# Nanobody design against a response regulator

Target, a response regulator: MKVLLVDDEIEFVTTLSNRLGMRGIKTDVAYDGEQALERVKKDEPDVIVLDLKMPGLYGMEVLRRLSKTNPKIQVVILTGHGTDSDEEEAKRLKAFGYLRKPTDIETLADRIRGAYQYKMEQIMTAATFAEAGEFDTAKEFAKGAESPKTVGELFKGEDKEGKK

Starting nanobody, numbered sequentially along the chain: DVQLVESGGGLVQPGGSLRLSCAASGDTISSYEMGWYRQAPGKQRELVATITSSGIPRYADSVKGRFTISRDNAKNTVYLQMNSLRPEDTAVYYCNAEPPLGSDGGPGYWGQGTLVTVSS

Backbone model:
Amino acid sequence: MKVLLVDDEIEFVTTLSNRLGMRGIKTDVAYDGEQALERVKKDEPDVIVLDLKMPGLYGMEVLRRLSKTNPKIQVVILTGHGTDSDEEEAKRLKAFGYLRKPTDIETLADRIRGAYQYKMEQIMTAATFAEAGEFDTAKEFAKGAESPKTVGELFKGEDKEGKK
Amino acid sequence: DVQLVESGGGLVQPGGSLRLSCAASGDTISSYEMGWYRQAPGKQRELVATITSSGIPRYADSVKGRFTISRDNAKNTVYLQMNSLRPEDTAVYYCNAEPPLGSDGGPGYWGQGTLVTVSS
């Protein structure tokens, strides 16, 4: 599991990286949105923990670009002062999670592990549908852009087609 | 506003023991995750032990089994018991107090450090 932490508060993100390391989560760090995008190009992470309020390239714009260029990356937003519209936009852009500061590190660690697990489930589900000849459905899962809610919708045959 | 003061450092022979103390003032540490970092000359500061507000300790592999972190919330103090000391444990040891993530928007609080020298 490769994790990238993105936050402009250098000592905060460095200490967070160390504490996550003690929990078995190895992380790399980036201090702004442009550095984050450069690191993604060099070594694509599985999970990004992303702050929204950063100087320069705003975190929501980072999320928007990654949703198009690297949709397999699972994004967890960790922000001090997000609005309800920021959270709705993050959901529309298929962020895996949205955490408001202050929060505890165990909650963040669990959300990071959940994001990685979701990514792996998307990969396995895509392989299952490809074996069954469901190539359009397999392509959607292989993008890695679906949320847990969207995965549930794909398995809800009863709501649209009746019971099987 | 937490101030942290470390004590208990000194010169010790290989195989010896030291107990470091970190006294906190300005606020209670009961809700904080406390940690001990160390920095050897010319090296990056590394985290060696943490203890959660509920008392769950964690250790770096390099010190596991030799070091014990503990906290006494009634005394507003954190300890590091260091046993079986080696020359590579020589460093300045720093106490760190971390509030919940981002509660005040900055890094946690740091002491000024206490020097531990392990040498014949």
């Amino acid at each position: 599991m490769k994790v990238l932490l993105v936050d402009d508060e250098i000592e905060f993100v460095t200490t967070l990286s160390n504490r996550l390391g003690m929990r078995g989560i190895k992380t790399d760090v980036a201090y702004d949105g442009e550095q984050a995008l450069e690191r993604v190009k060099k070594d694509e992470p599985d999970v990004i923990v992303l702050d929204l309020k950063m100087p320069g390239l705003y975190g929501m714009e980072v999320l928007r670009r990654l949703s198009k260029t690297n949709p397999k990356i699972q994004v967890v937003i960790l922000t001090g002062h997000g609005t309800d519209s920021d959270e709705e936009e993050a959901k529309r852009l298929k962020a895996f999670g949205y955490l408001r500061k202050p929060t505890d590190i165990e909650t963040l660690a669990d959300r990071i592990r959940g994001a990685y697990q979701y990514k792996m489930e998307q990969i396995m589900t895509a392989a299952t549908f490809a074996e069954a000849g469901e190539f359009d459905t397999a392509k959607e899962f292989a993008k890695g852009a679906e949320s847990p809610k969207t995965v549930g919708e794909l398995f809800k045959g009863e709501d649209k087609e009746g019971k099987k | 506003d937490v101030q942290l003061v470390e004590s208990g450092g000194g010169l010790v022979q290989p195989g010896g023991s030291l107990r470091l103390s970190c006294a906190a003032s300005g606020d209670t540490i009961s809700s904080y995750e406390m940690g001990w970092y160390r920095q050897a000359p010319g090296k990056q500061r590394e985290l060696v032990a943490t203890i959660t507000s509920s008392g769950i300790p964690r250790y770096a592999d390099s010190v596991k089994g030799r070091f014990t972190i503990s906290r006494d919330n009634a005394k507003n103090t954190v300890y590091l018991q260091m046993n079986s000391l080696r020359p590579e444990d020589t460093a300045v040891y720093y106490c760190n107090a971390e509030p919940p993530l981002g509660s005040d928007g900055g890094p946690g609080y740091w002491g000024q450090g206490t020097l531990v020298t392990v040498s014949s």

All structures and effects on binding described here are computed predictions, not measurements.

## Arg58Trp

The calculation strongly disfavors Arg58Trp. In the starting design, the first baseline, CDR2 residue Arg58 lies against target Met22 and Arg23 and forms a salt bridge with target Glu106, despite sharing the charge of Arg23. The mutant has no reliable pose. Tryptophan cannot form that salt bridge, which may matter in a design with little else holding Glu106.

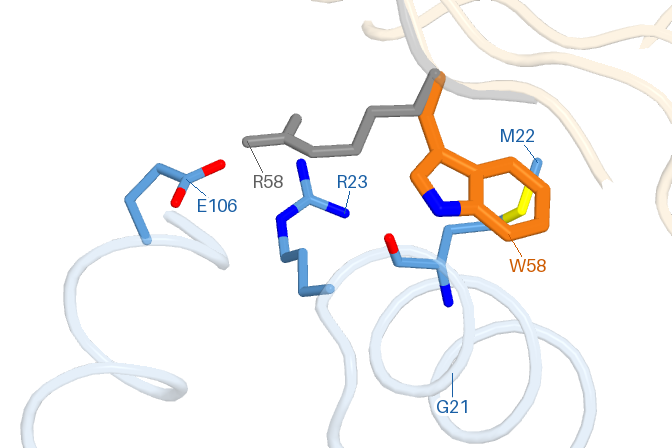
Arg58Trp laid onto the earlier pose near target Met22, Arg23 and Glu106, with the old side chain gray, the new one orange and target residues blue. Throughout, dashed lines are the polar contacts of just the one model drawn; the description keeps to bonds found in a majority of the models.

## Glu98Gln/Pro100Met/Ser103Glu/Pro107Arg

This CDR3 mutant is favored and becomes the baseline. Gln98 keeps the contact with target Arg19 and adds Thr15. Pro100 only grazes target Pro102 and Thr103, whereas the longer Met100 rests on both and on Asp104. Arg107 turns simple contact with target Glu11 into a salt bridge, and Glu103, like the serine before it, just brushes target Pro102. Fuller packing and the new charge pair may both help, but their shares cannot be separated.

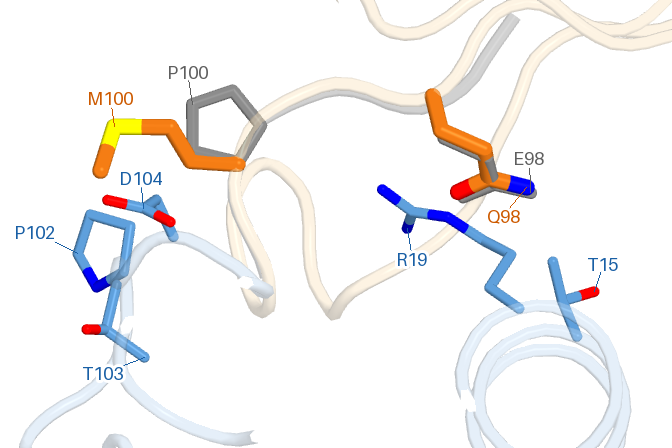
Glu98Gln and Pro100Met with target Thr15, Arg19, Pro102, Thr103 and Asp104.

## Leu101Phe/Arg107Asp

Leu101Phe/Arg107Asp falls far below the baseline in the calculation and yields no dependable pose. In CDR3, Leu101 normally sits among target Phe12, Leu16, Thr103, Asp104, Ile105 and Leu108, with a hydrogen bond between its backbone and that of Thr103. A rigid aromatic ring may not fit this largely hydrophobic site. Asp107 would also put a negative charge where arginine pairs with target Glu11, so either replacement could be responsible.

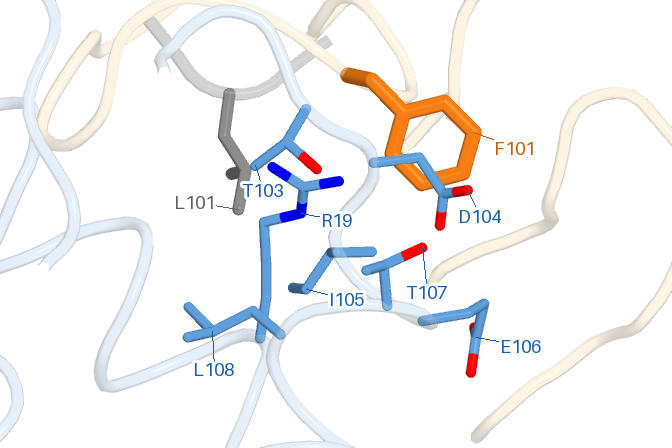
Leu101Phe laid onto the earlier pose, with target Arg19 and the stretch from Thr103 to Leu108.

## Leu101Ile/Gly102Tyr/Gly105Val/Gly106Asn

These CDR3 replacements are heavily disfavored together, and the mutant cannot be placed with certainty. Isoleucine branches closer to the backbone than leucine and may fit the site around target Phe12 and Leu16 less well. The glycines only skim the target, all near Phe12, but they permit backbone angles that other residues adopt poorly. Losing them could distort the loop.

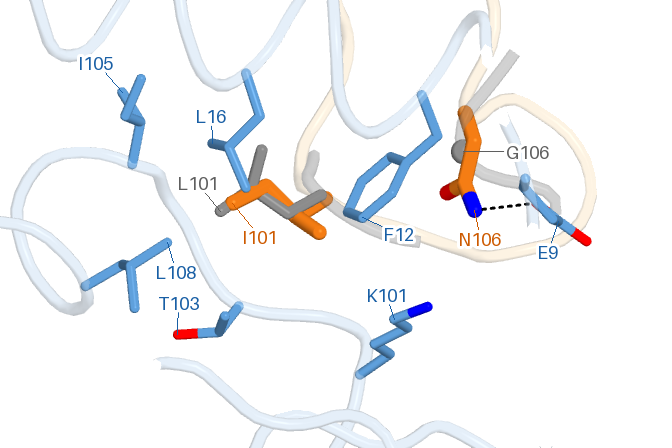
Leu101Ile and Gly106Asn with target residues including Glu9, Phe12, Leu16 and Ile105.

## Thr52Asn

The calculation favors Thr52Asn, which is carried into the baseline. In CDR2, Thr52 makes only marginal contact with target Arg23 and Glu106, while Asn52 forms a hydrogen bond to Glu106. The amide reaches farther than the threonine hydroxyl and is a good donor for a carboxylate, which probably explains the gain.

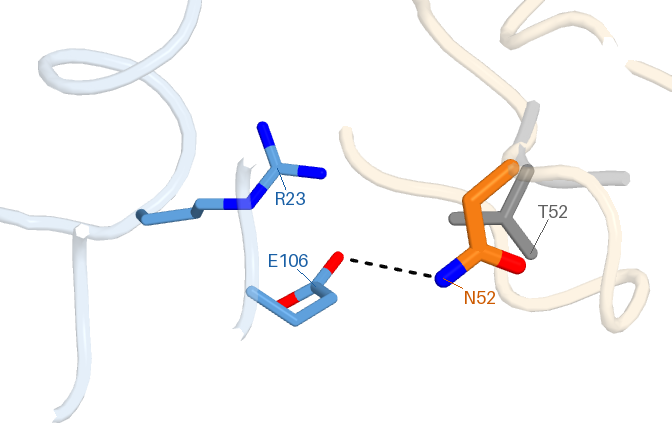
Thr52Asn with target Arg23 and Glu106.

## Asn52Thr/Ile56Thr/Met100Leu/Gly102Ser

This mutant is strongly disfavored. Returning to Thr52 removes the hydrogen bond to target Glu106, and position 56 in CDR2 has no lasting target contact with either residue. In CDR3, Leu100 keeps the partners of methionine, and Ser102 settles against target Pro102. Binder Glu103 gains a salt bridge with target Lys101 but also approaches the negative charge of target Asp51. The lost hydrogen bond likely contributes, though the other replacements may add to the drop.

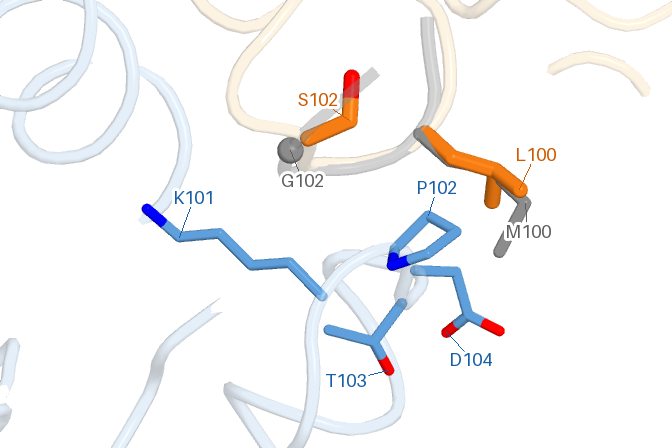
Met100Leu and Gly102Ser with target Lys101, Pro102, Thr103 and Asp104.

## Pro57Ala/Arg58Trp

Pro57Ala/Arg58Trp is favored by the calculation and gives a new baseline. Neither proline nor alanine at position 57 contacts the target consistently. Trp58 lies on target Met22 and Arg23, giving up the salt bridge to Glu106 but also the positive charge beside Arg23, and binder Thr50 now meets Met22. A broad ring suits methionine and the flat end of arginine.

The same tryptophan is strongly disfavored in the starting design. Here Asn52 may make the salt bridge dispensable, or Ala57 may let the backbone adjust. CDR3 also differs, so the cause remains open.

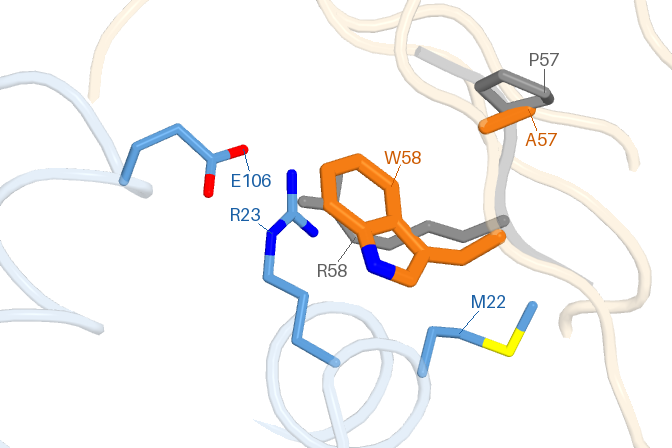
Arg58Trp and Pro57Ala with target Met22, Arg23 and Glu106.

## Glu33Arg/Leu101Ile

The calculation puts Glu33Arg/Leu101Ile well below the baseline and finds no trustworthy pose. Glu33 in CDR1 forms salt bridges with target Arg19 and Arg23, although it also lies near the negative Glu106. Arginine would face those target arginines with a like charge, a plausible cause of the drop. Ile101 may separately disturb the hydrophobic contacts of leucine.

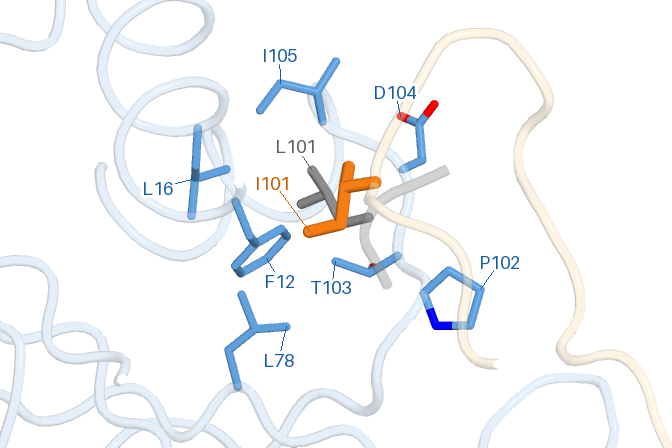
Leu101Ile with target residues including Phe12, Leu16, Leu78 and Ile105.

## Glu33Asp/Trp58Tyr/Gly102Ala/Gly108Arg

This combination is also sharply disfavored, leaving the pose undetermined. Asp33 keeps the negative charge but may be too short to bridge target Arg19 and Arg23. Tyr58 offers a smaller ring to target Met22 and Arg23. Ala102 and Arg108 add side chains to CDR3 where glycines only graze the target, near Phe12 and Glu11 respectively. No single replacement can be blamed.

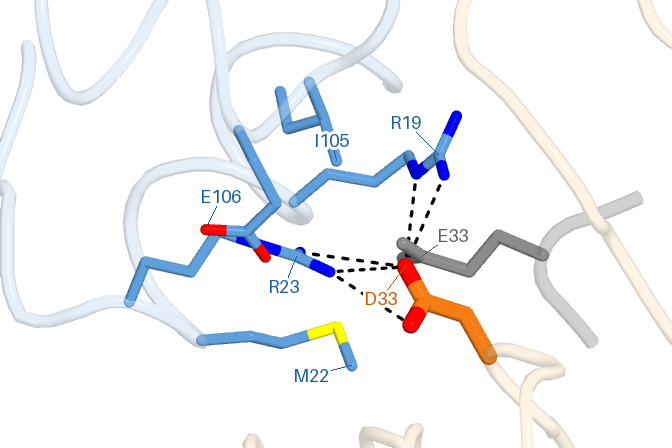
Glu33Asp with target Arg19, Met22, Arg23, Ile105 and Glu106.

## Asn52Arg/Gly105Pro

Asn52Arg/Gly105Pro is disfavored by a wide margin, and the nanobody adopts a different pose. The hydrogen bond from position 52 to target Glu106 is gone. Arg52 instead forms salt bridges with target Asp8 and Asp51 and a hydrogen bond to the backbone of Lys53, close to the positive charge of target Lys101. Position 105 moves from the edge of target Glu9 to that of Arg100 and Pro102. The new charge pairs apparently do not make up for leaving the earlier arrangement.

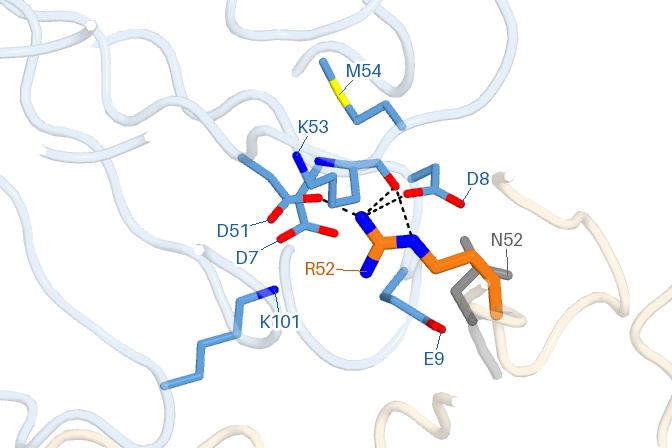
Asn52Arg with the old binder laid onto the new pose, among target residues including Asp8, Glu9, Asp51, Lys53 and Lys101.

## Gly102Val

The calculation disfavors Gly102Val. Glycine lightly touches target Phe12, Lys101 and Pro102. Valine shifts the pose, lying against target Phe12, Thr103 and Ile105 and making a backbone hydrogen bond with Thr103, much as Leu101 does in the baseline. Binder Pro99 gains a backbone hydrogen bond to target Arg19, and Met100 leaves target Pro102, Thr103 and Asp104 for Ile105. The loop seems to slide along the site, and its new contacts appear to be worth less than the old ones.

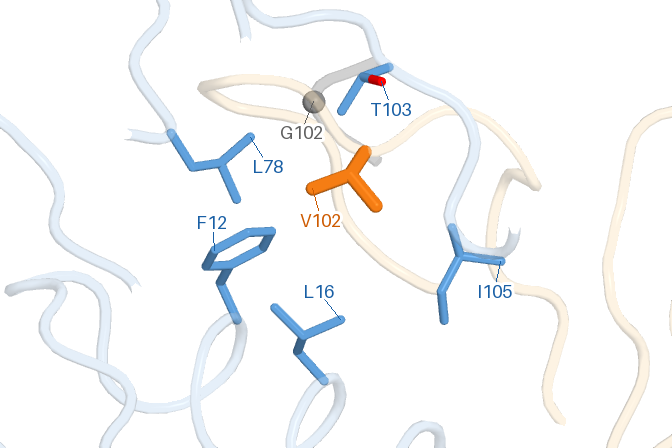
Gly102Val with the old binder laid onto the new pose, beside target Phe12, Leu16, Leu78, Thr103 and Ile105.

## Trp58Ile/Tyr59Phe

This CDR2 pair is strongly disfavored. Ile58 still meets target Met22 and Arg23, and Phe59 brushes Met22 as tyrosine does. However, binder Thr50 loses its contact with Met22, and Asn52 loses its hydrogen bond to target Glu106. The smaller side chain at 58 may seat CDR2 less well, though the missing hydroxyl at 59 could also matter.

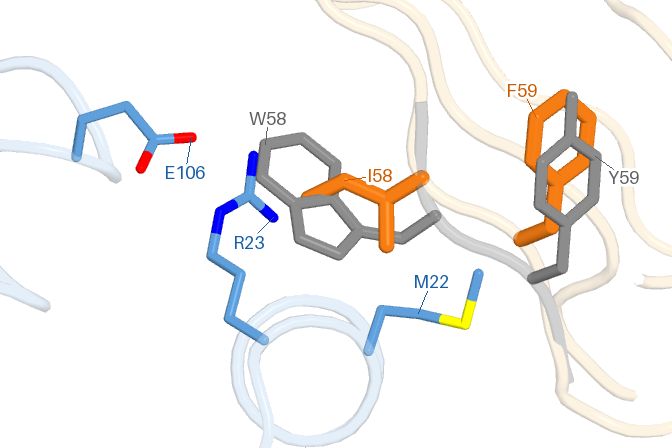
Trp58Ile and Tyr59Phe with target Met22, Arg23 and Glu106.

## Ile56Thr

Ile56Thr is neither favored nor disfavored to any real extent, and the baseline keeps isoleucine. Neither side chain makes a persistent contact with the target, which fits the lack of effect.

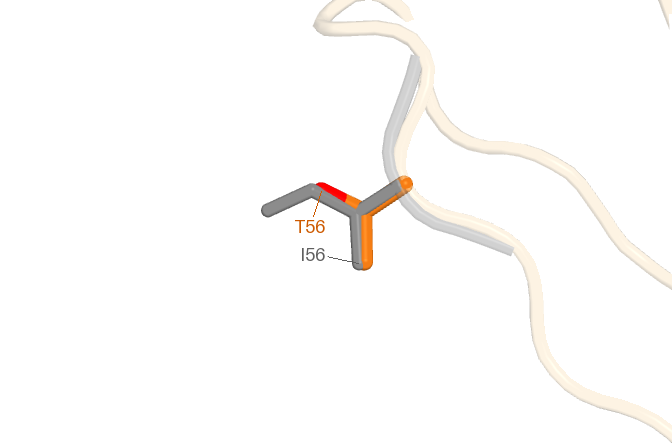
Ile56Thr, with no target residue near enough to be drawn.

## Glu33Gln

The calculation strongly disfavors Glu33Gln, which has no reliable pose. Glutamine is about the size of glutamate but neutral, so it cannot form the salt bridges with target Arg19 and Arg23. As the only replacement here, it points to the negative charge as important, outweighing any repulsion from target Glu106.

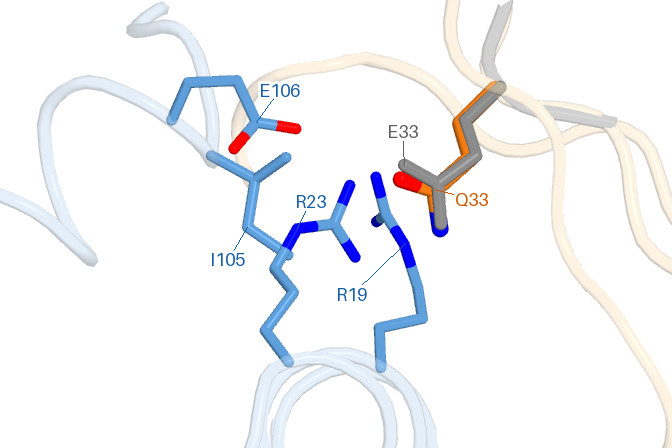
Glu33Gln laid onto the earlier pose, with target Arg19, Arg23, Ile105 and Glu106.

## Asn52Thr/Trp58Arg/Gln98Ala/Glu103Pro

This mutant is heavily disfavored. Arg58 restores the salt bridge with target Glu106 along with the like charge beside Arg23. Thr52 gives up the hydrogen bond to Glu106, and binder Thr50 loses Met22. In CDR3, Ala98 still touches target Arg19, and Pro103 contacts target Lys101 as well as Pro102. Undoing the CDR2 replacements is a plausible cause, but those in CDR3 may share in it.

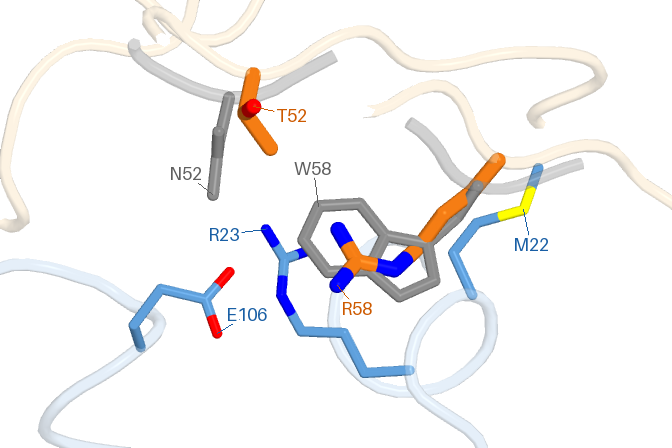
Trp58Arg and Asn52Thr with target Met22, Arg23 and Glu106.

## Final design

The best design carries Thr52Asn/Pro57Ala/Arg58Trp/Glu98Gln/Pro100Met/Ser103Glu/Pro107Arg. The calculation strongly favors it over the start and predicts its interface with confidence.

Final sequence: DVQLVESGGGLVQPGGSLRLSCAASGDTISSYEMGWYRQAPGKQRELVATINSSGIAWYADSVKGRFTISRDNAKNTVYLQMNSLRPEDTAVYYCNAQPMLGEDGGRGYWGQGTLVTVSS

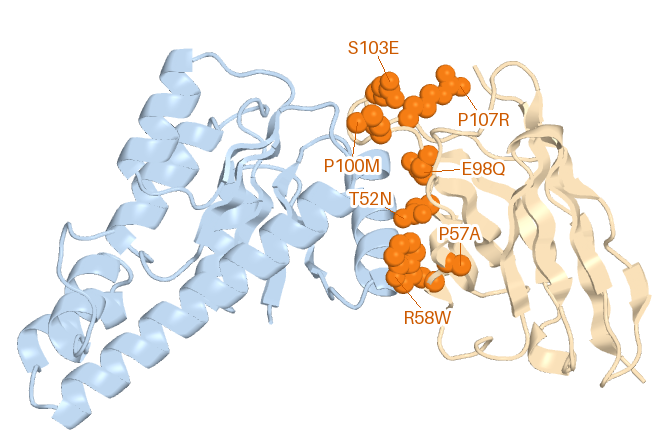
The final complex, with the target pale blue, the binder pale orange and the side chains that differ from the start as orange spheres.

## What the target wants from a binder

The predictions favor glutamate at binder position 33, facing target Arg19 and Arg23, and leucine at 101, in the hydrophobic site formed by target Phe12, Leu16, Ile105 and Leu108. Every mutant that alters either is strongly disfavored, although Leu101 is never replaced alone.

In CDR2, they favor a hydrogen bond donor that reaches target Glu106, as Asn52 does. With Asn52 and Ala57 present, a broad Trp58 suits target Met22 and Arg23, while binder Thr50 and framework Leu47 also cover Met22. Position 56 accepts isoleucine or threonine.

In CDR3, Met100 spans target Pro102 to Asp104 and Gln98 rests on target Arg19, though both are favored only as part of a group. The salt bridge from Arg107 is not among the final contacts, where framework Trp110 forms a hydrogen bond to target Glu11.

The predictions argue against neutralizing or reversing the charge at 33 and against replacing the CDR3 glycines, most clearly Gly102. They also give little reason to pursue new contacts that move the nanobody out of its pose.